Side-chain substitutions in a two-helix minibinder against a Pontibacter C40 family peptidase

The target is a C40 family peptidase from Pontibacter, possibly a single domain of the full protein. Nothing here comes from a lab measurement: the structures and the effects of every substitution are computed predictions.

Target sequence: MERDWIRAGGDAPAGELITYAMSLMGTPYKYGGTTDSGFDCSGFTSHVFQEFGVPISRSSTTQSEDGIAVSRDEAQPGDLVIFTGTNPHVREPGHVGIVISEPGDTISFVHSSSNGGVKISQVEGTGYDVRFLGVRRVL

The starting binder has 68 residues, and two helices carry its interface.

Starting binder: QKRLLKRLLKFRKRLKEFLRKVKRKKKKKKNRKYYSYEEEEDEYIQFKIMKKEFKRQLKEFLEELKKQ

The predicted pose of the binder on its target:
Amino acid sequence: MERDWIRAGGDAPAGELITYAMSLMGTPYKYGGTTDSGFDCSGFTSHVFQEFGVPISRSSTTQSEDGIAVSRDEAQPGDLVIFTGTNPHVREPGHVGIVISEPGDTISFVHSSSNGGVKISQVEGTGYDVRFLGVRRVL
Amino acid sequence: QKRLLKRLLKFRKRLKEFLRKVKRKKKKKKNRKYYSYEEEEDEYIQFKIMKKEFKRQLKEFLEELKKQ
């Protein structure tokens, strides 16, 4: 499988990182939160990556500039996916998640949402599609 | 390592909790006043993705144990 994110350019950290992120499913959303008692969107991503020694910026705005840019169809497990806030006409970063899908697939991501806490969402076919800004690779 | 096993077991626990949530939403769907099609599909999609990822990570963990 040439597209296996563990084999294709990731290593054990990406798989273990996603396992850890998944173990946090259902943690409530908390504005400014960075711990497993509650996370905001970028607090969740920074917490997960810090657990594996990969410091990323604290805000979704600054996380949109971390690492390198990756095209949408090349997004892979462990990449950051960046979205606008709830007003998609304001093209500024306002939300972020961790990609879990394979390159070329519908993008699925795990994130801390103000609507439900740590959960999985998809980009294509949802409101996240119009809010999509980009993908950043920090691993 | 033992930390990865702990995370996998916690992931499994979350997967089982999520399955219960999906089943509970099915019961409430029969009482249509409290449930929307979009909410049920979203939770089912989440469950499928979690299950696939758990199977993948478990396989990788077991392969790593063979090397020790």
């Amino acid at each position: 499988m040439e597209r296996d994110w563990i084999r294709a350019g990731g290593d054990a950290p990406a798989g273990e990182l996603i396992t850890y992120a998944m173990s946090l499913m259902g943690t409530p959303y908390k504005y400014g939160g960075t711990t497993d008692s509650g996370f905001d969107c970028s607090g969740f991503t920074s917490h997960v990556f810090q657990e594996f020694g990969v410091p990323i910026s604290r805000s979704s705005t600054t996380q949109s500039e971390d690492g390198i840019a990756v095209s949408r169809d090349e997004a892979q497990p462990g990449d950051l996916v960046i979205f606008t806030g709830t007003n998609p006409h304001v093209r500024e970063p306002g939300h972020v998640g961790i990609v879990i899908s394979e390159p070329g697939d519908t993008i699925s991501f795990v994130h801390s949402s103000s609507n439900g806490g740590v959960k999985i969402s998809q980009v294509e076919g949802t409101g996240y599609d119009v809010r999509f800004l980009g993908v950043r690779r920090v691993l | 390592q033992k930390r990865l096993l702990k995370r996998l077991l916690k992931f499994r626990k979350r997967l089982k909790e999520f399955l219960r949530k999906v089943k509970r939403k099915k019961k409430k769907k029969k009482n249509r006043k409290y449930y929307s099609y979009e909410e049920e599909e979203d939770e089912y999609i989440q469950f499928k993705i979690m299950k696939k990822e758990f199977k993948r990570q478990l396989k990788e963990f077991l392969e790593e144990l063979k090397k020790q």

In the modelled complex, the binder's helix 1 runs along the target's Gly15 to Ser23 helix. Leu4, Leu8 and Phe11 all touch Thr19, Arg7 forms a salt bridge with Glu51, and Lys10 and Arg14 sit by Ser23. Helix 2 places Ile45, Gln46, Ile49 and Met50 around Ile120 and its neighbours. Further along, Glu53 meets Ile18 and Met22, Arg56 pairs with Glu102, and Gln57 rests on Gly15 while hydrogen-bonding to Thr19. Each mutant below is compared with the incumbent, meaning the best design so far.

1. The first mutant is L4V+Q46M+Q57D. In the binder, Leu4 packs against the target's Glu16 and Thr19, Gln46 lies on Lys119 and Ile120 with a hydrogen bond to the Ile120 backbone, and Gln57 contacts Gly15 and Thr19. Our model suggests that L4V+Q46M+Q57D strongly hinders recognition of the target, so the starting design stays the incumbent. The model no longer settles on a reliable pose, so there are no new contacts to read. One possible factor is the loss of the neutral amide at 57, but three substitutions arrive together and none can be singled out.

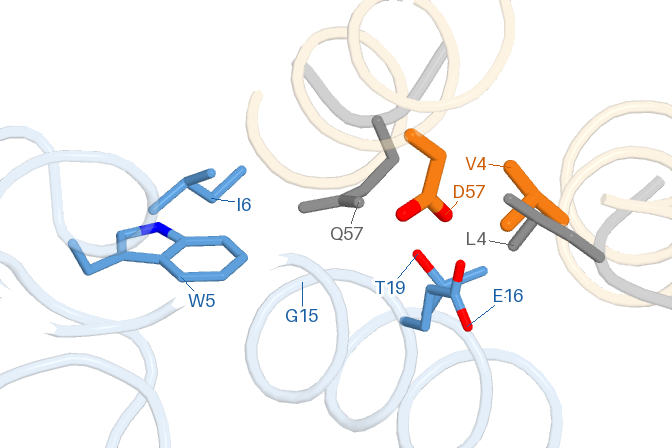
Close-up of L4V and Q57D laid onto the earlier design's pose, with the old side chains gray, the new ones orange and target residues including Gly15, Glu16 and Thr19 blue. Only one of the repeated predictions is pictured each time, with dashes for its possible hydrogen bonds; the description keeps to bonds found in a majority of the models.

2. The next mutant carries Q57I alone. Gln57, on helix 2, packs against Gly15 and hydrogen-bonds to Thr19 of the target. Following Q57I, this binder is predicted to bind the target far less tightly than the incumbent, which is kept. Again no trustworthy pose emerges. Isoleucine cannot hydrogen-bond through its side chain, so losing the polar link to Thr19 is a likely part of the cause.

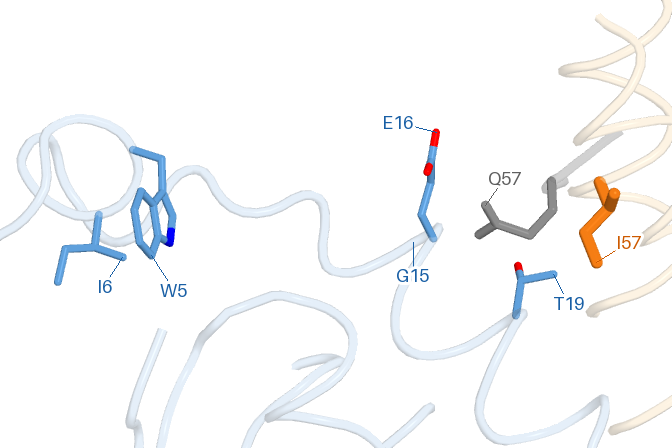
Close-up of Q57I, with target residues Gly15, Glu16 and Thr19 among those drawn.

3. K10Q changes a helix 1 lysine that packs on the target's Ser23. Once the K10Q variant is considered, binding to the target is expected to stay about level with the incumbent, and the substitution is not carried forward. Gln10 still rests on Ser23, while Ile45 on helix 2 loses its contact with Gln122. Lysine's charge has no recorded partner here, which probably explains why a neutral side chain does about as well.

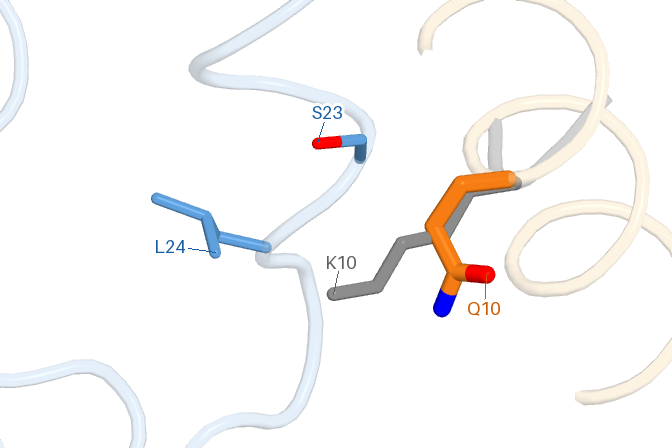
Close-up of K10Q, with target residues Ser23 and Leu24 drawn.

4. L8F+E60F puts an aromatic ring on each helix. Leu8 packs on the target's Thr19, whereas Glu60 makes no lasting contact. When you put L8F+E60F into the binder, predicted affinity for the target falls, and the incumbent stands. Phe60 does gain contact with Gly15 and Glu16, and the binder's Lys52 picks up a salt bridge with Asp105. But Phe8 hardly reaches Thr19, and Phe11, Ile49 and Gln57 lose their contacts with Thr19, Ile100 and Gly15 respectively. The bulkier rings may be disturbing their neighbours, though the pair cannot be separated.

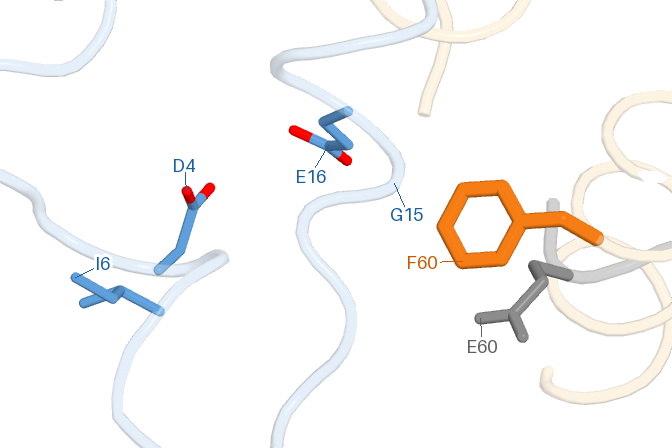
Close-up of E60F, with target residues Gly15 and Glu16 among those drawn.

5. R56K swaps one positive side chain for another on helix 2, where Arg56 forms a salt bridge with the target's Glu102. With R56K applied, binding to the target is presumably enhanced, and this mutant becomes the incumbent. Lys56 keeps the salt bridge with Glu102. Retaining the positive charge fits with the site staying functional, but the listed contacts do not show why lysine should beat arginine.

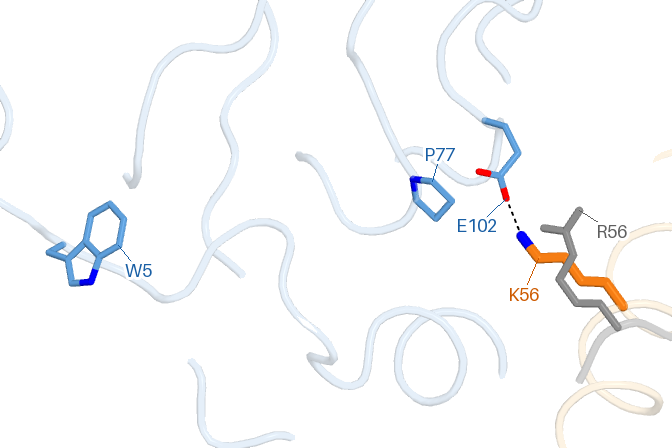
Close-up of R56K, with target residues Trp5, Pro77 and Glu102 drawn.

6. R7I+E53P+K56V is built on that new incumbent. Arg7 packs on the target's Tyr20 and Phe52 and pairs with Glu51, Glu53 touches Ile18 and Met22, and Lys56 pairs with Glu102. Our model suggests that R7I+E53P+K56V badly hinders recognition of the target, so the incumbent is unchanged. No dependable pose remains. Proline fits poorly inside a helix, so E53P is a plausible contributor, but the two lost charges come with it and the blame cannot be divided.

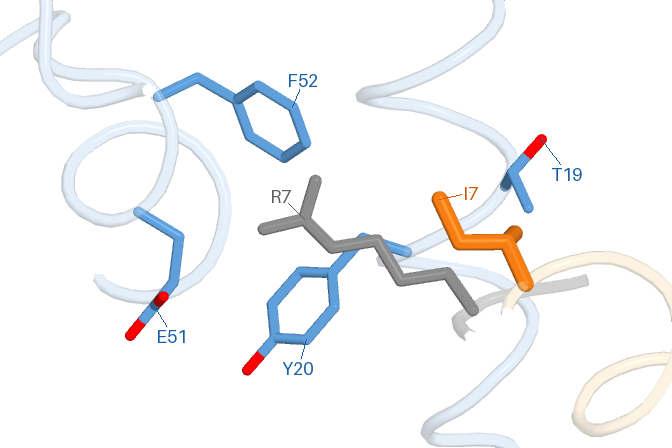
Close-up of R7I, with target residues Thr19, Tyr20, Glu51 and Phe52 drawn.

7. F11L+Q46N+E53M touches both helices. Phe11 packs on the target's Thr19, Met22 and Ser23, Gln46 on Lys119 and Ile120 with a hydrogen bond to the Ile120 backbone, and Glu53 on Ile18 and Met22. Following F11L+Q46N+E53M, this binder is expected to bind the target much less tightly than the incumbent, which remains in place. Leu11 keeps all three contacts. Asn46 keeps its hydrogen bond but trades Lys119 for Met25, and Met53 loses Ile18. Nearby, Arg14 lets go of Met25, Ile49 of Gln122 and Met50 of Ile120. This scattered loosening may matter, yet it looks modest beside so large a predicted drop.

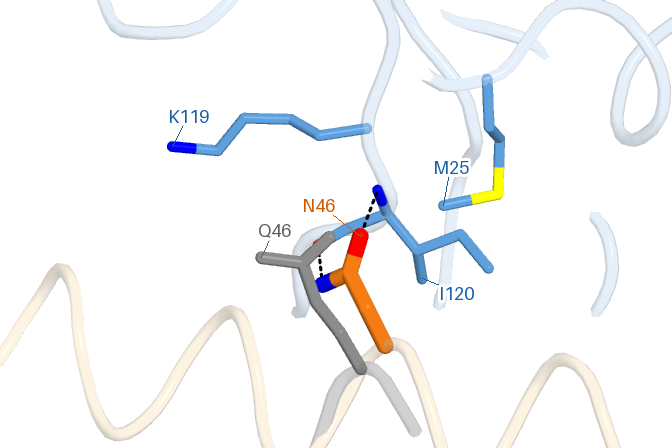
Close-up of Q46N, with target residues Met25, Lys119 and Ile120 drawn.

8. L4M+R7S+Q46T revisits three contact positions. Leu4 packs on the target's Glu16 and Thr19, Arg7 on Tyr20 and Phe52 with a salt bridge to Glu51, and Gln46 on Lys119 and Ile120 with its backbone-directed hydrogen bond. Once the L4M+R7S+Q46T variant is considered, binding to the target is expected to increase relative to the incumbent, and all three substitutions are carried forward. Met4 keeps both contacts, Ser7 touches only Thr19, and Thr46 only Ile120; Met50 loses Ile120. Meanwhile the binder's Arg3 now hydrogen-bonds to the backbone of Glu51 and packs on Phe52. Arg3 may therefore make up for part of what Arg7 gave, though the gain belongs to the trio.

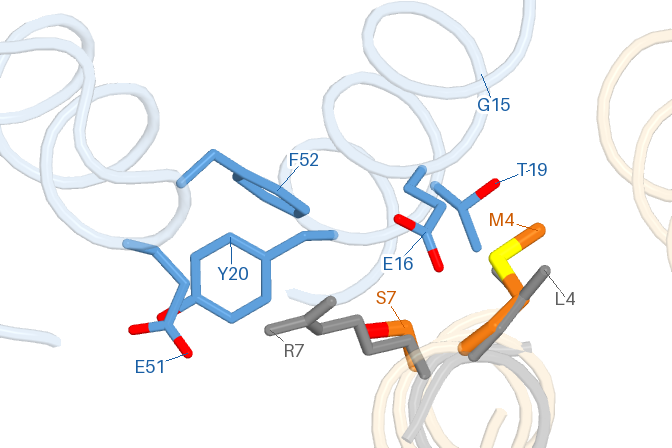
Close-up of L4M and R7S, with target residues Glu16, Thr19, Glu51 and Phe52 among those drawn.

9. K10R+M50Y+Q57M comes next. Lys10 packs on the target's Ser23, Met50 on Met22 and Met25, and Gln57 on Gly15. When you put K10R+M50Y+Q57M into the binder, predicted affinity for the target falls steeply, and the incumbent holds its place. The model gives no pose worth interpreting. Q57M removes the amide, as Q57I did, so it is a reasonable suspect, but M50Y and K10R are not ruled out.

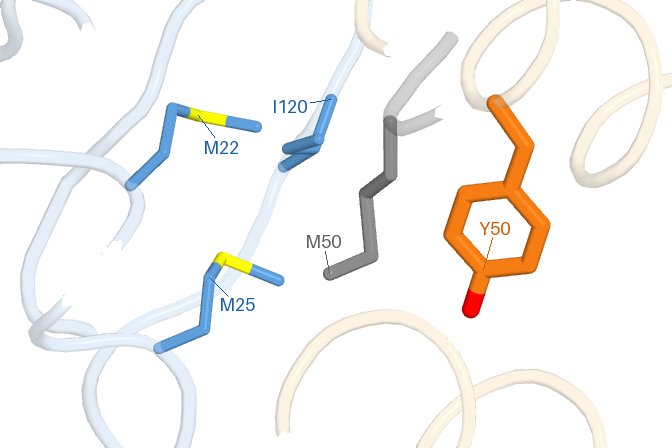
Close-up of M50Y laid onto the earlier design's pose, with target residues Met22, Met25 and Ile120 drawn.

10. K10Q+F18A pairs a familiar substitution with a new one. Lys10 packs on the target's Ser23, while Phe18, also on helix 1, has no stable contact with the target. With K10Q+F18A applied, binding to the target is presumably enhanced, and the double mutant becomes the incumbent. Gln10 stays on Ser23 and Ala18 touches nothing on the target; Phe11 loses Ser23 and Thr46 loses Ile120. The contacts do not explain the gain. K10Q alone was about neutral in the starting design, which hints at F18A, but the background has changed since then.

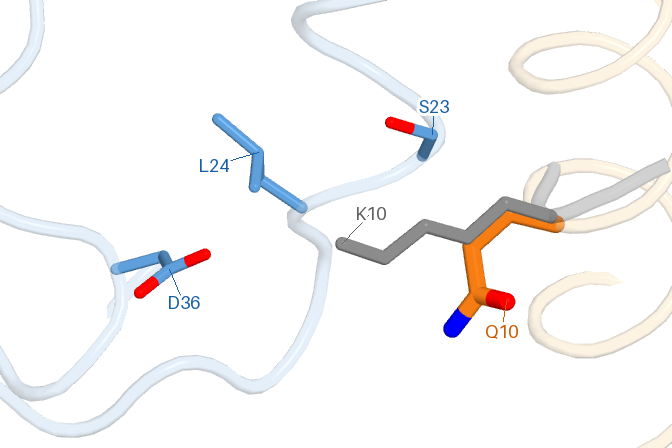
Close-up of K10Q, with target residues Ser23, Leu24 and Asp36 drawn.

11. M50I+E53I+Q57L makes three changes on helix 2. Met50 packs on the target's Met22, Met25 and Ile120, Glu53 on Ile18, and Gln57 on Gly15. Our model suggests that M50I+E53I+Q57L severely hinders recognition of the target, and the incumbent is retained. Ile50 holds all its contacts, Leu57 keeps Gly15 and adds Thr19, and Phe11 gains Met25. Ile53, however, moves from Ile18 to Ile100, while Ile49 loses both Ile100 and Ile120. Ile53 may be displacing Ile49, but the contact list alone does not account for a drop this large.

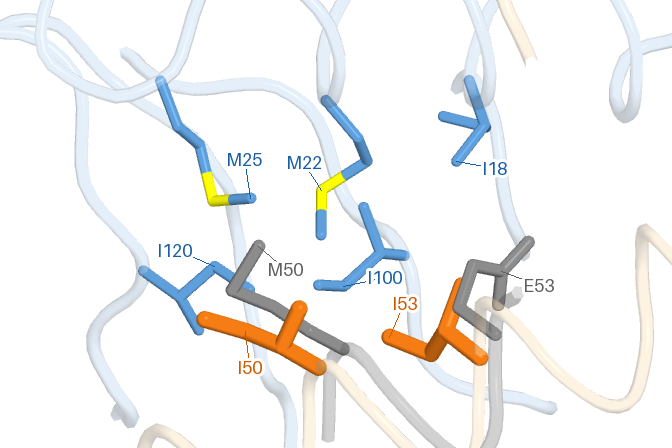
Close-up of M50I and E53I, with target residues Ile18, Met22, Met25, Ile100 and Ile120 drawn.

12. Q57I returns alone, now in the improved background, where Gln57 packs on the target's Gly15. Following Q57I, this binder is again predicted to bind the target far less tightly than the incumbent, which stays. This time there is a pose, but it has shifted: Ile57 lies on Ile18 and Thr19 instead of Gly15, and Glu53 loses Ile18. A greasy side chain probably seeks different neighbours from a polar amide, pulling the helix out of its preferred place.

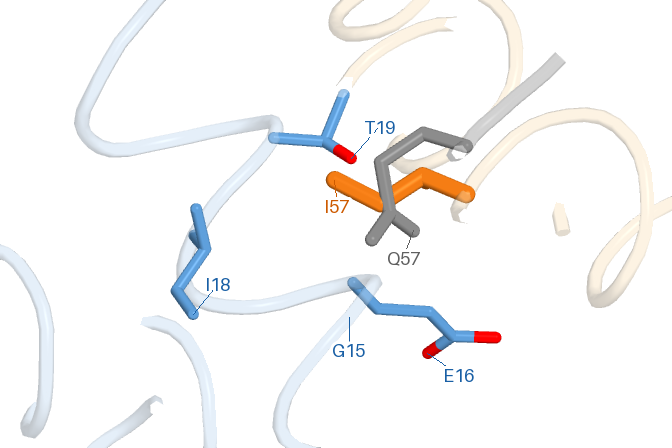
Close-up of Q57I, with target residues Gly15, Glu16, Ile18 and Thr19 drawn.

13. R3V+I49F+Q57S alters three contact residues. Arg3 forms a salt bridge with the target's Glu16, hydrogen-bonds to the Glu51 backbone and packs on Phe52; Ile49 packs on Ile100, Ile120 and Gln122; Gln57 sits on Gly15. Once the R3V+I49F+Q57S variant is considered, binding to the target is expected to decrease sharply relative to the incumbent, which is kept. No credible pose survives. Valine cannot replace arginine's charge opposite Glu16, a likely cost, but the three effects are inseparable.

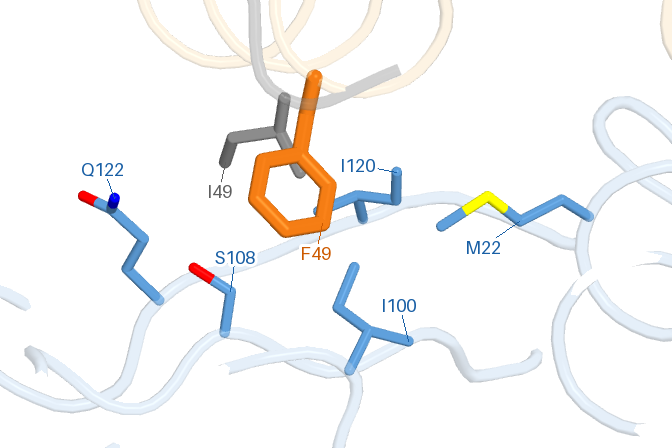
Close-up of I49F, with target residues Ile100, Ile120 and Gln122 among those drawn.

14. I49E tests the same helix 2 position by itself, where Ile49 packs on the target's Ile100, Ile120 and Gln122. When you put I49E into the binder, predicted affinity for the target drops heavily, and the incumbent remains. The pose is lost. Setting a negative charge against two isoleucines is unfavorable, and that is the probable reason.

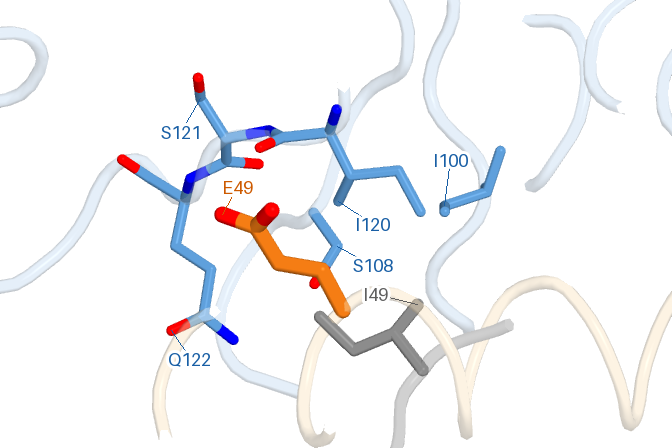
Close-up of I49E laid onto the earlier design's pose, with target residues Ile100, Ile120 and Gln122 among those drawn.

15. K2E reverses a charge near the start of helix 1, at a residue with no lasting target contact. With K2E applied, binding to the target is presumably maintained at about the same level, and the incumbent is not replaced. Glu2 makes no stable contact either, which fits the flat result.

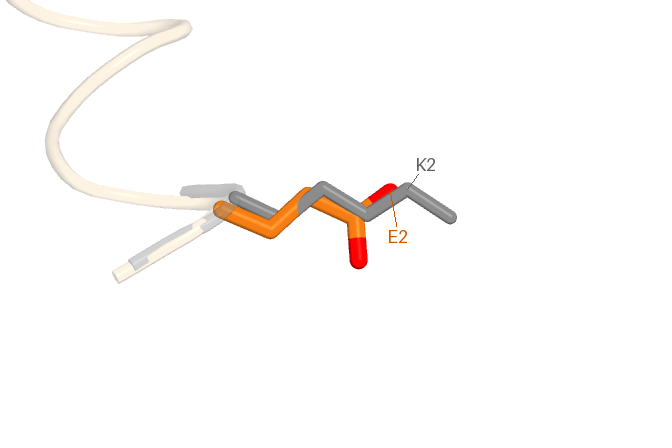
Close-up of K2E, where no target residue is close enough to be drawn.

16. L65V trims a leucine near the end of helix 2 that has no steady contact with the target. Our model suggests that L65V does not noticeably affect recognition of the target, so the incumbent carries on. Val65 is equally remote from the target, and the substitution keeps the site hydrophobic.

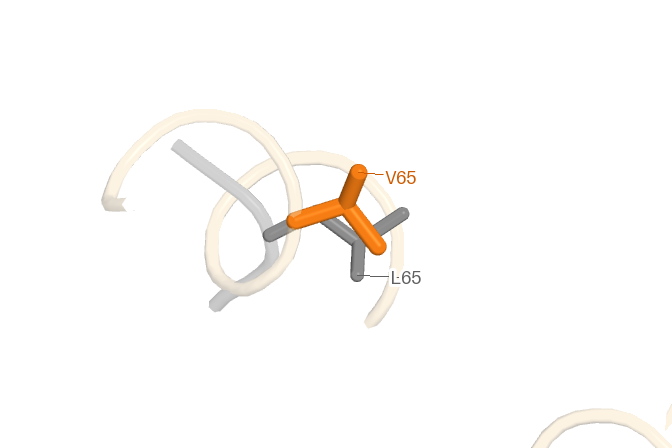
Close-up of L65V, where no target residue is close enough to be drawn.

17. Y44I replaces a helix 2 tyrosine that also lacks a steady target contact. Following Y44I, this binder is predicted to bind the target about as tightly as the incumbent, which stays. Ile44 makes no lasting contact, so the interface has little reason to respond.

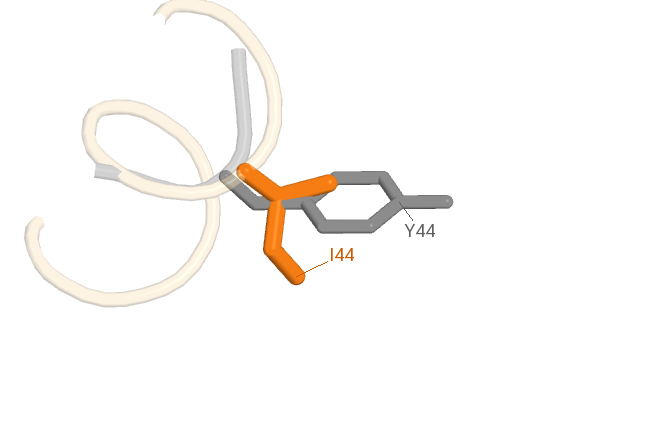
Close-up of Y44I, where no target residue is close enough to be drawn.

18. T46F enlarges a helix 2 residue that only grazes the target's Met25 and Ile120. Once the T46F variant is considered, binding to the target is expected to decrease greatly relative to the incumbent, which is kept. No reliable pose is found. Phenylalanine is much bulkier than threonine, so crowding at this edge is the likely problem.

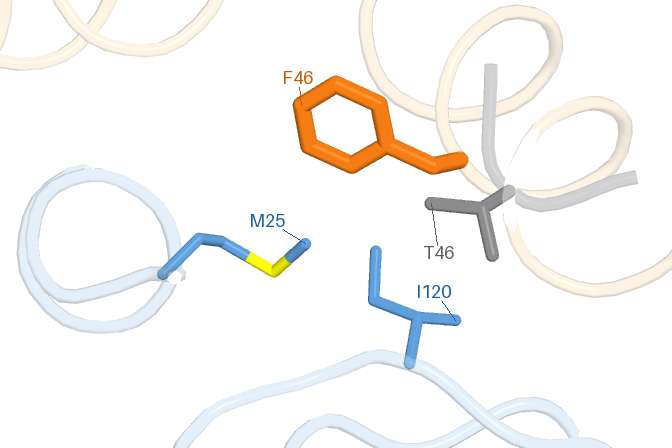
Close-up of T46F, with target residues Met25 and Ile120 drawn.

The overall best is therefore the K10Q+F18A mutant, which also carries L4M, R7S, Q46T and R56K. It is predicted to bind far better than the starting design, with a confidently modelled interface.

Final binder: QKRMLKSLLQFRKRLKEALRKVKRKKKKKKNRKYYSYEEEEDEYITFKIMKKEFKKQLKEFLEELKKQ

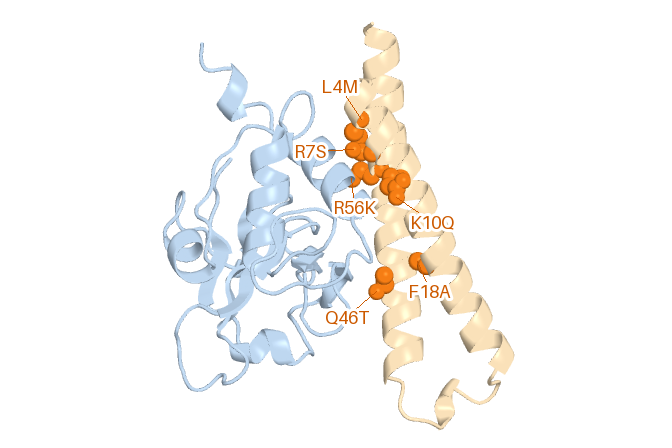
The whole final complex, with the target pale blue, the binder pale orange and the side chains that differ from the start shown as orange spheres.

What does this target want from a binder? On helix 1, the predictions favor hydrophobic side chains at 4, 8 and 11 along Thr19, with methionine at 4 in the best design. Arginine at 3 suits acidic Glu16 and the Glu51 backbone, and Arg14 reaches the backbone of Ser23 and Met25. Position 7 can be a small serine when Arg3 covers that area, and position 10 accepts neutral glutamine beside Ser23.

On helix 2, keep isoleucine at 49 against Ile100 and Ile120; a negative charge there is predicted to be very costly. Met50 suits the patch formed by Met22, Met25 and Ile120, though its replacements were only tried in combinations. Position 56 favors a positive charge facing Glu102, with lysine predicted better than arginine. Keep glutamine at 57: isoleucine fails alone in two backgrounds, and every other replacement sits in a losing combination. Keep 46 modest in size, since phenylalanine is predicted to be very harmful and threonine belongs to the best design. Glu53 is best left alone, as each mutant changing it fares far worse, always with other substitutions present.

Away from the contacts, positions 2, 44 and 65 tolerate the changes tried, so they offer little leverage. Position 18 may be an exception, but its alanine was only seen together with K10Q.